Minibinder design against an Mss4-like protein from Umbelopsis

The target was an Mss4-like protein from the fungus Umbelopsis, or possibly one domain of it. Its binding site was an exposed strand flanked by a short methionine-bearing helix and acidic loops.

Target sequence: MAEISKFTAFATPTTDLVDATNNTNLYDILCPRDNCRCLVLRKGAATLVKRDPIKPLDESDVPSTNEHFWHVGDMMDFDNVGFSKTVGDTKFLSCADCDVGPLGYHNIAHQPKEYLISIDCARYRPRN

Starting binder, 67 residues: QRRRSIITITVKYRERKNKFGGGSVYFFKKKEKGLKKKEKLLLKIIYKIIEYIILNDIPAIIIVIIQ

This is the structural model for those sequences.
Amino acid sequence: MAEISKFTAFATPTTDLVDATNNTNLYDILCPRDNCRCLVLRKGAATLVKRDPIKPLDESDVPSTNEHFWHVGDMMDFDNVGFSKTVGDTKFLSCADCDVGPLGYHNIAHQPKEYLISIDCARYRPRN
Amino acid sequence: QRRRSIITITVKYRERKNKFGGGSVYFFKKKEKGLKKKEKLLLKIIYKIIEYIILNDIPAIIIVIIQ
């Protein structure tokens, strides 16, 4: 029976979710929607970084304010992900299966290229 | 039953009626087992094409199956 958790289930998420030697994710990173849970990033695929929170598109938006993100430098390291059209300098990331989002973002002006998944907008499952 | 694939990659554009004002491109892959050297080289080329399509907002549907 696989236990799927939100980051708040961990006592100290920024240390409990990463391998201390290389800063990579210890858990598979899944879609946050209960009826979905598709695999977004495999264990070991991303590193934990601090970045600006997901920007609201307009004043009615209330995205996550969390500043911690799973970072990948190559979009092909995702197992499943959706990319919006570019809005200003930003592509918003979503679940490929159920389209829930934003899960994170890609700033098209940032170099080197990076793709970010919010620690708050994911769920965590142990990998055998 | 047909032979299981080593990897399947699906890229598809879908029009979204949402605040982003356009469609999204969805990337999905299923990897069942390890790849040979030739297959890895082919995938590097395919990945660059897919990356170009996604980054340039090109509406496309692509299905790649390696067996």

All structures and binding outcomes here were computed, not measured. Each variant was made from the incumbent, the best design so far, and its mutations were kept only where stated.

The first variant combined I54F and L55E in the binder's helix. I54 lay against target M75 and F83, and L55 against M75 and K113. Predicted binding was impaired. F54 kept the same partners, while E55 formed a hydrogen bond to target H106 and a salt bridge to K113. These may not have repaid a bulkier residue at 54 or the loss of leucine beside M75.

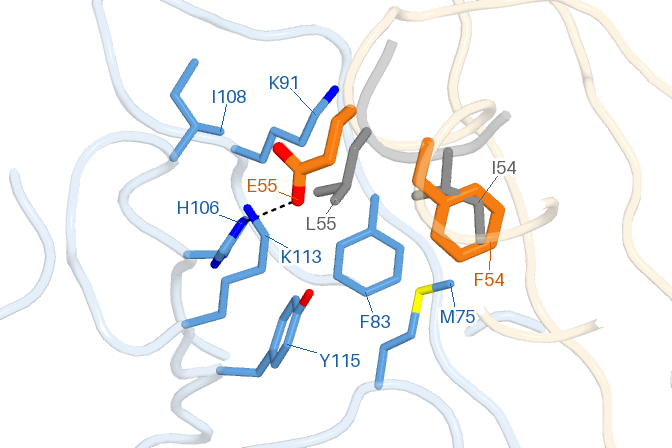
Binder I54F and L55E near target M75, F83, H106 and K113, with old side chains gray, new ones orange and target residues blue. Throughout, dashed lines are the polar contacts of just the one model drawn; the discussion ignores those that don't recur across predictions.

R16W was paired with I54F. Binder R16 formed a salt bridge with target D99, and I54 covered M75 and F83. Introducing the pair gave a large decline in predicted binding. W16 rested on target S84, S94 and D99, and F54 kept the isoleucine's contacts. One or both rings may have been too bulky.

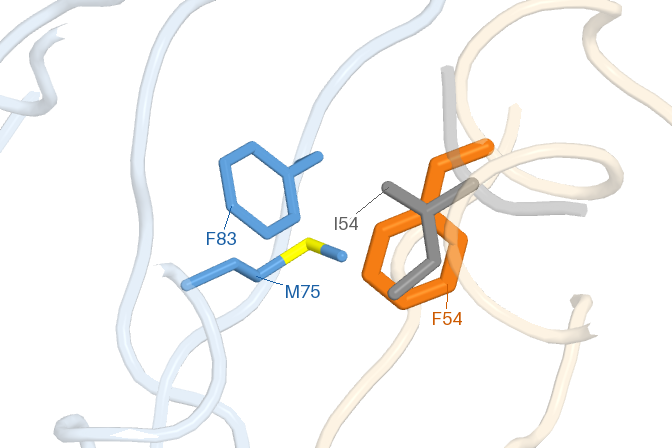
Binder I54F beside target M75 and F83.

K29W and I50G changed the binder's strand and helix. K29 hydrogen-bonded to the backbone of target M76 and D79, and I50 touched M76. Together the mutations severely impaired modelled binding. W29 met M76 but made neither bond, and G50 had no stable contact. Glycine may also have loosened the helix.

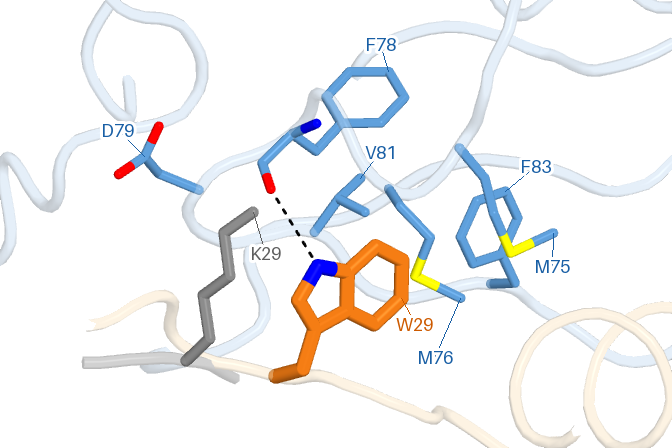
Binder K29W near target M76 and D79, with the old binder overlaid on the new pose.

K19I came with F27M. Binder K19 grazed target L57, while F27 touched M76 and paired with the backbone of V81. In a word, the prediction was neutral. I19 made no lasting contact, and M27 moved to target A96. The binder's strand slipped by one residue, so that Y26 and F28 paired with target F83 and V81, probably replacing what was lost.

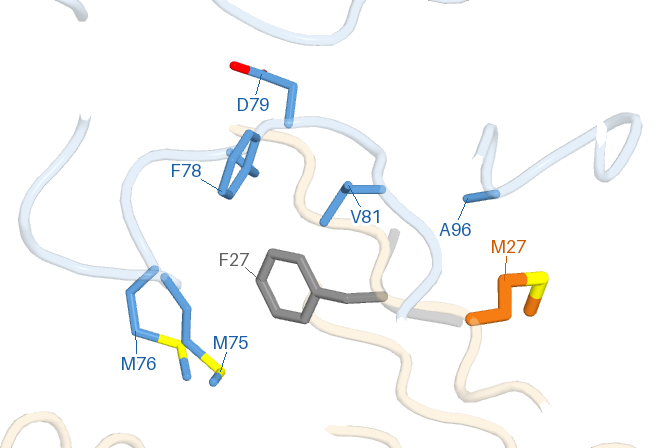
Binder F27M among target M76, V81 and A96.

F20S and D57P altered two binder loops. F20 sat on target L57 and F92, while D57 touched K85, bonded to the T86 backbone and formed a salt bridge with K91. As a result of the mutations, predicted affinity decreased. S20 only brushed target K85 and P57 held nothing steadily, so either loss could have been responsible.

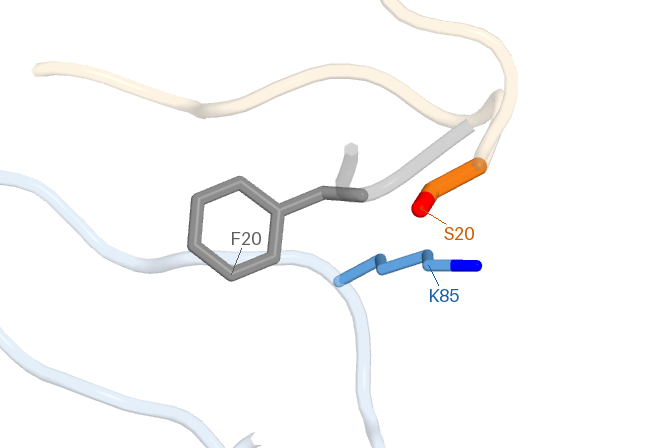
Binder F20S near target K85, with the old binder overlaid on the new pose.

K19Q and F27R replaced the binder lysine near target L57 and the phenylalanine on M76 and V81. The modelled interaction was essentially unaffected. Q19 had no stable partner, and the pose shifted, with R27 touching target A96 and forming a salt bridge to D99. That charge pair may have offset the lost contacts.

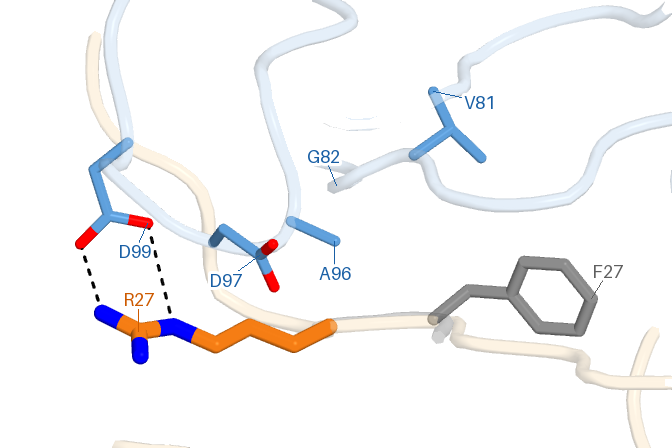
Binder F27R near target A96 and D99, with the old binder overlaid on the new pose.

K19Y was combined with D57Y. Binder K19 skimmed target L57, and D57 engaged K85, T86 and K91. Computed binding was weakened. Y19 hydrogen-bonded to target D61, while Y57 lay on S84 and K85 without the aspartate's polar bonds. Losing those, along with the backbone bond from binder I54 to target K91, probably outweighed the gains.

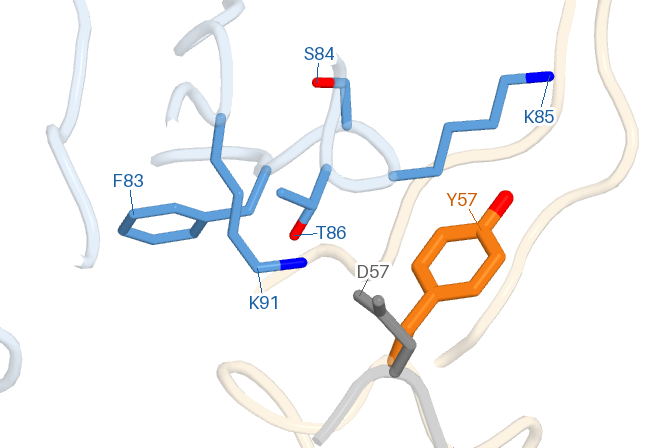
Binder D57Y beside target S84, K85, T86 and K91.

I54N and D57E changed the binder isoleucine on target M75 and F83 and the aspartate on T86 and K91. Introducing them brought a decline in predicted binding. E57 kept the salt bridge and N54 the same neighbours, but binder L55 left target M75 and K113. A polar amide plausibly suited this hydrophobic patch poorly, though the longer acid may also have mattered.

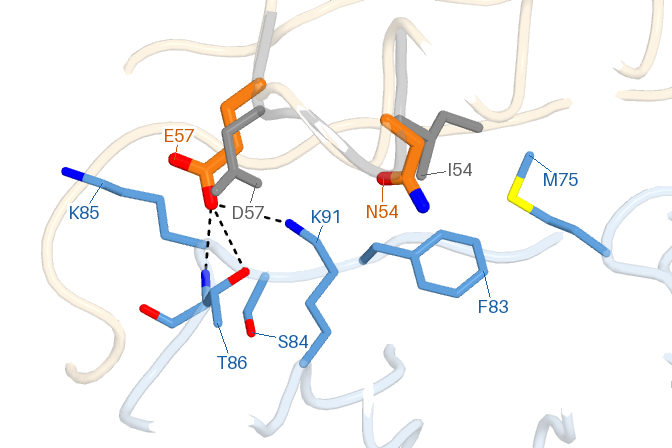
Binder I54N and D57E among target M75, F83, T86 and K91.

Y26F and F28L both lay in the binder's strand. Y26 touched target G82 and A96 and hydrogen-bonded to D99, while F28 scarcely reached D79 and N80. The pair had no appreciable effect on predicted binding. F26 retained only A96 and L28 stayed peripheral, suggesting that the hydroxyl was dispensable in this arrangement.

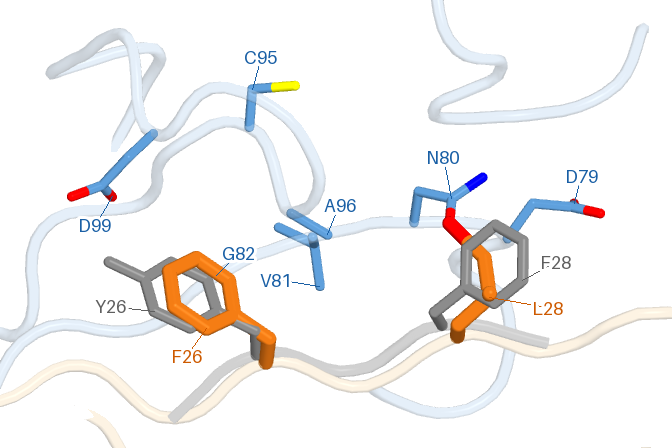
Binder Y26F and F28L near target D79, N80, A96 and D99.

Y47N and I54Q changed the binder's helix, where Y47 leaned on target M76 and I54 on M75 and F83. In a word, the prediction was worse. Both amides kept those contacts and N47 bonded to target D74, but binder I50, E51 and L55 lost their hold on the methionines. The more polar face probably covered them less well.

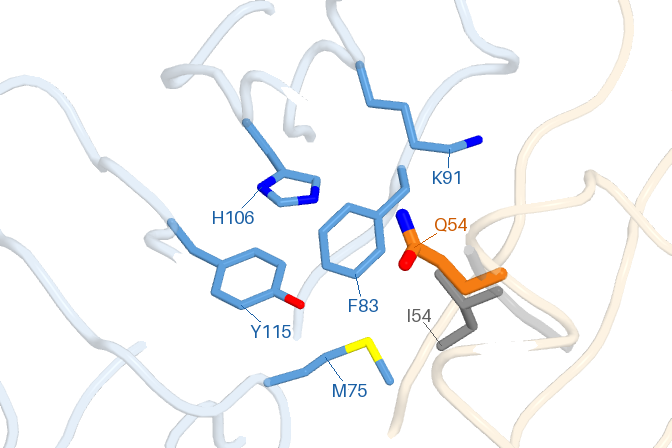
Binder I54Q beside target M75, F83 and K91.

V25Y accompanied F27S. Binder V25 and F27 paired with the backbone of target F83 and V81, and F27 also touched M76. Predicted affinity held. Y25 hydrogen-bonded to target D99 and S27 met A96. Binder Y26 and F28 again took over the pairing, which apparently could survive in either register.

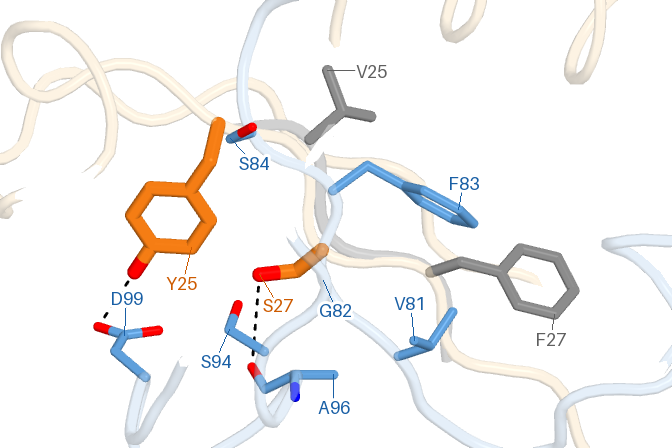
Binder V25Y and F27S near target V81, F83, A96 and D99.

F27Y was paired with E51K. Binder F27 contacted target M76 and V81, while E51 touched M75 and sat near the like charge of D74. The modelled interaction was favoured, and this variant became the incumbent. K51 formed a salt bridge with D74 and lay across both methionines, and Y27 hydrogen-bonded to target D99. The strand slipped, with binder F28 pairing to target V81 and K30 inheriting the role of K29. Because earlier slips had been neutral, turning repulsion into attraction was a likely contributor, though neither mutation was tested alone.

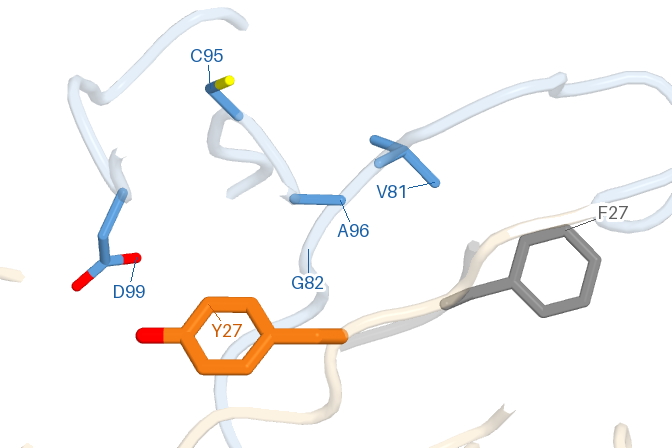
Binder F27Y near target A96 and D99, with the old binder overlaid on the new pose.

F20Y came with L41K. Binder F20 now nestled among target L57, F92, S94, G101 and P102, while L41 had no regular target contact. Predicted binding was impaired. Y20 kept much of that patch and bonded to target D61, and K41 stayed off the interface. The contacts did not explain the decline.

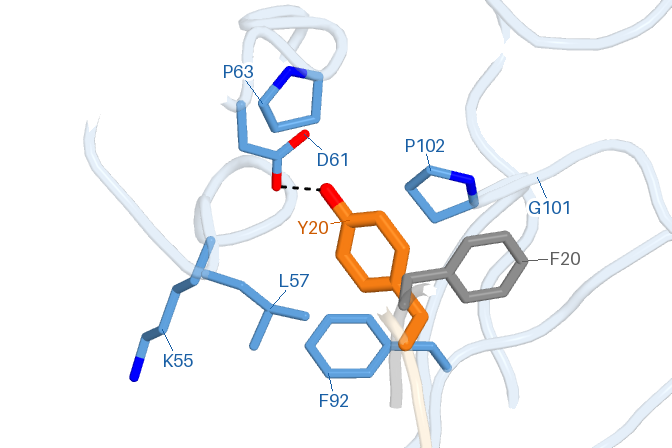
Binder F20Y among target L57, D61, F92 and P102.

K30F and D57S replaced the binder lysine bonded to the backbone of target M76 and D79 and the aspartate on K85, T86 and K91. Introducing them produced a steep fall in computed binding. The pose moved, F30 lost steady contact, and S57 made only a hydrogen bond to K91. Weakening two separate anchors at once was the likely cause.

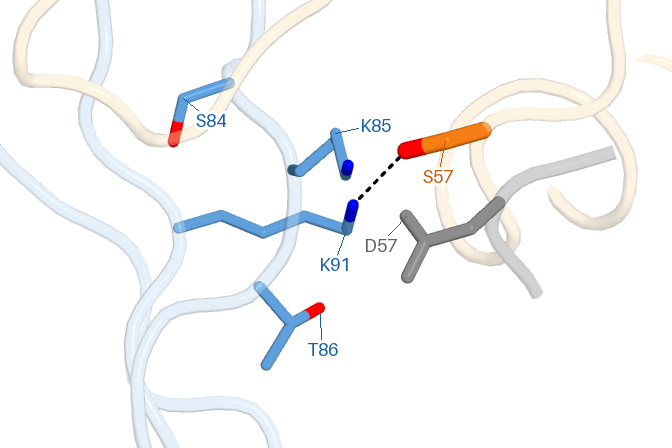
Binder D57S beside target K85, T86 and K91.

G23D was combined with K30I. Binder G23 had no stable contact, and K30 held the backbone of target M76 and D79. The pair greatly impaired predicted binding. I30 still paired with D79 and touched M76 but lost the hydrogen bond to it, and D23 found no partner. The missing amine, or reduced flexibility in the loop, may have been responsible.

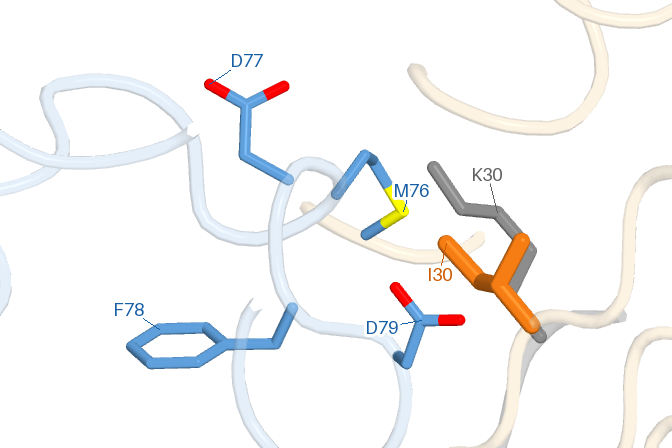
Binder K30I beside target M76 and D79.

F20Y was next tried with S24G. Binder F20 occupied the patch around target L57 and F92, and S24 touched K85 and paired with its backbone. In a word, the prediction was better, and this variant became the incumbent. Y20 contacted target L57, S84, F92 and P102, and G24 kept the backbone bond. Since F20Y had fared worse alongside L41K, the accompanying mutation evidently mattered; glycine perhaps helped the loop settle.

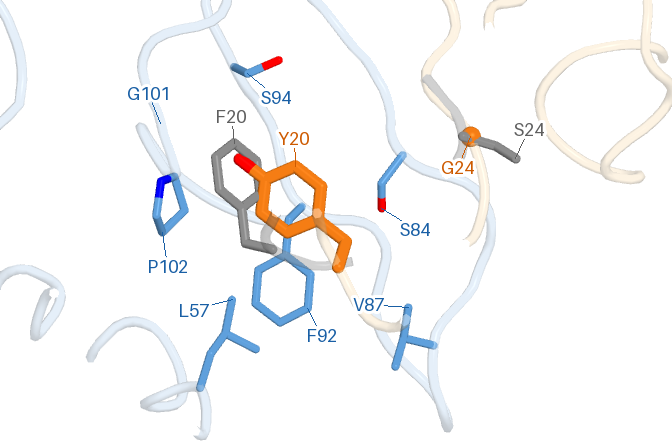
Binder F20Y and S24G near target L57, S84, F92 and P102.

R16G accompanied E39D. Binder R16 formed a salt bridge with target D99, and E39 had no consistent contact. Predicted affinity held. Neither new residue engaged the target, and binder K19 moved from target D99 to G101. Salt bridges to D99 therefore seemed dispensable in this incumbent.

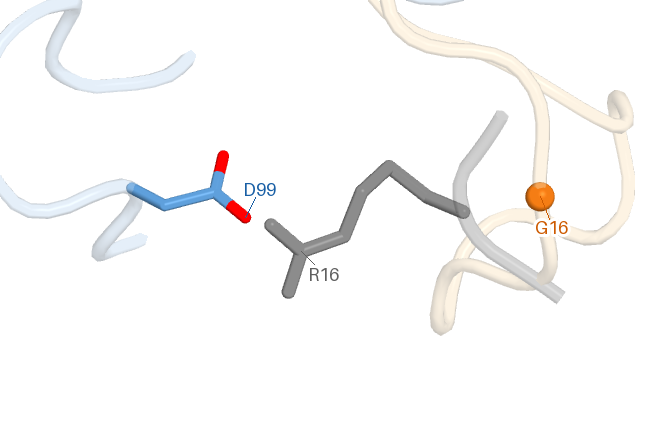
Binder R16G near target D99.

I9V and G34N changed a binder strand and loop at positions with no steady target contact. The modelled interaction was favoured, making this variant the incumbent. Neither new residue engaged the target, but binder K19 exchanged target D99 for D58, Y20 reached D61, and G21 paired with the K85 backbone. The effect was presumably indirect, and the contacts did not show how it arose.

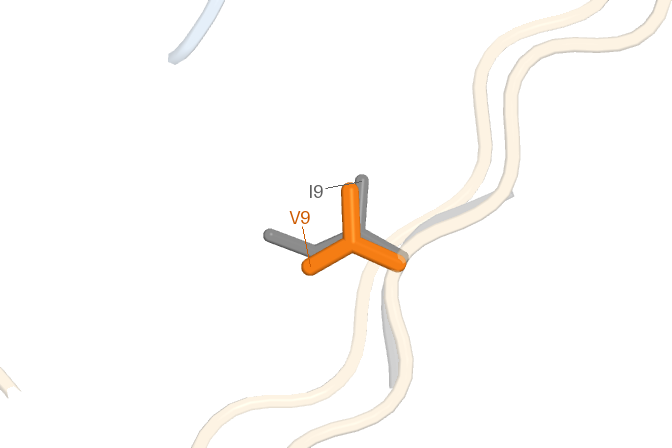
Binder I9V, with no target residue close enough to draw.

F28V was paired with L55M. Binder F28 lay against target M76, F78 and F83 and paired with V81, while L55 touched M75 and K113. Predicted binding was preserved. V28 lost only F78, and M55 contacted target M75 and H106. Both remained hydrophobic, which probably sufficed.

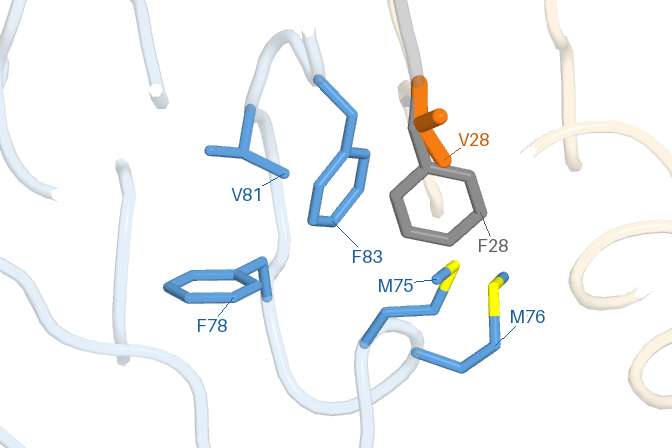
Binder F28V among target M76, F78, V81 and F83.

The best design carried I9V, F20Y, S24G, F27Y, G34N and E51K. It was predicted to bind far better than the start, with a confidently modelled interface.

Final binder: QRRRSIITVTVKYRERKNKYGGGGVYYFKKKEKNLKKKEKLLLKIIYKIIKYIILNDIPAIIIVIIQ

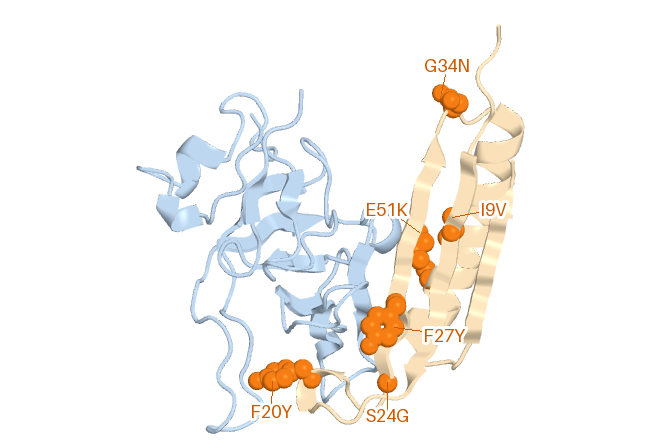
The final complex, with the target pale blue, the binder pale orange and side chains that differ from the start as orange spheres.

Overall, the predictions favoured a binder strand paired with the target backbone from D79 to K85, through binder positions 24, 26, 28 and 30. Side chains in the middle of that strand were forgiving, partly because its register could slip. The best arrangement had a hydrophobic residue at 28, tyrosine at 27 facing target D99, and lysine at 30 bonded to the target M76 backbone. An aromatic residue at binder 20 covered target L57 and F92, with tyrosine doing well alongside glycine at 24.

On the binder's helix, the predictions favoured hydrophobic side chains at 47, 50, 54 and 55 over target M75, M76 and F83, with isoleucine at 54 and a positive charge at 51 opposite target D74. Just beyond it, they favoured aspartate at 57 against target T86 and K91. Changes to avoid were aromatic or polar replacements at 54, stripping hydrophobic cover from the helix face, and replacing either D57 or the lysine that bonded to the target backbone. Because mutations always came in pairs, these position-by-position preferences remained inferences.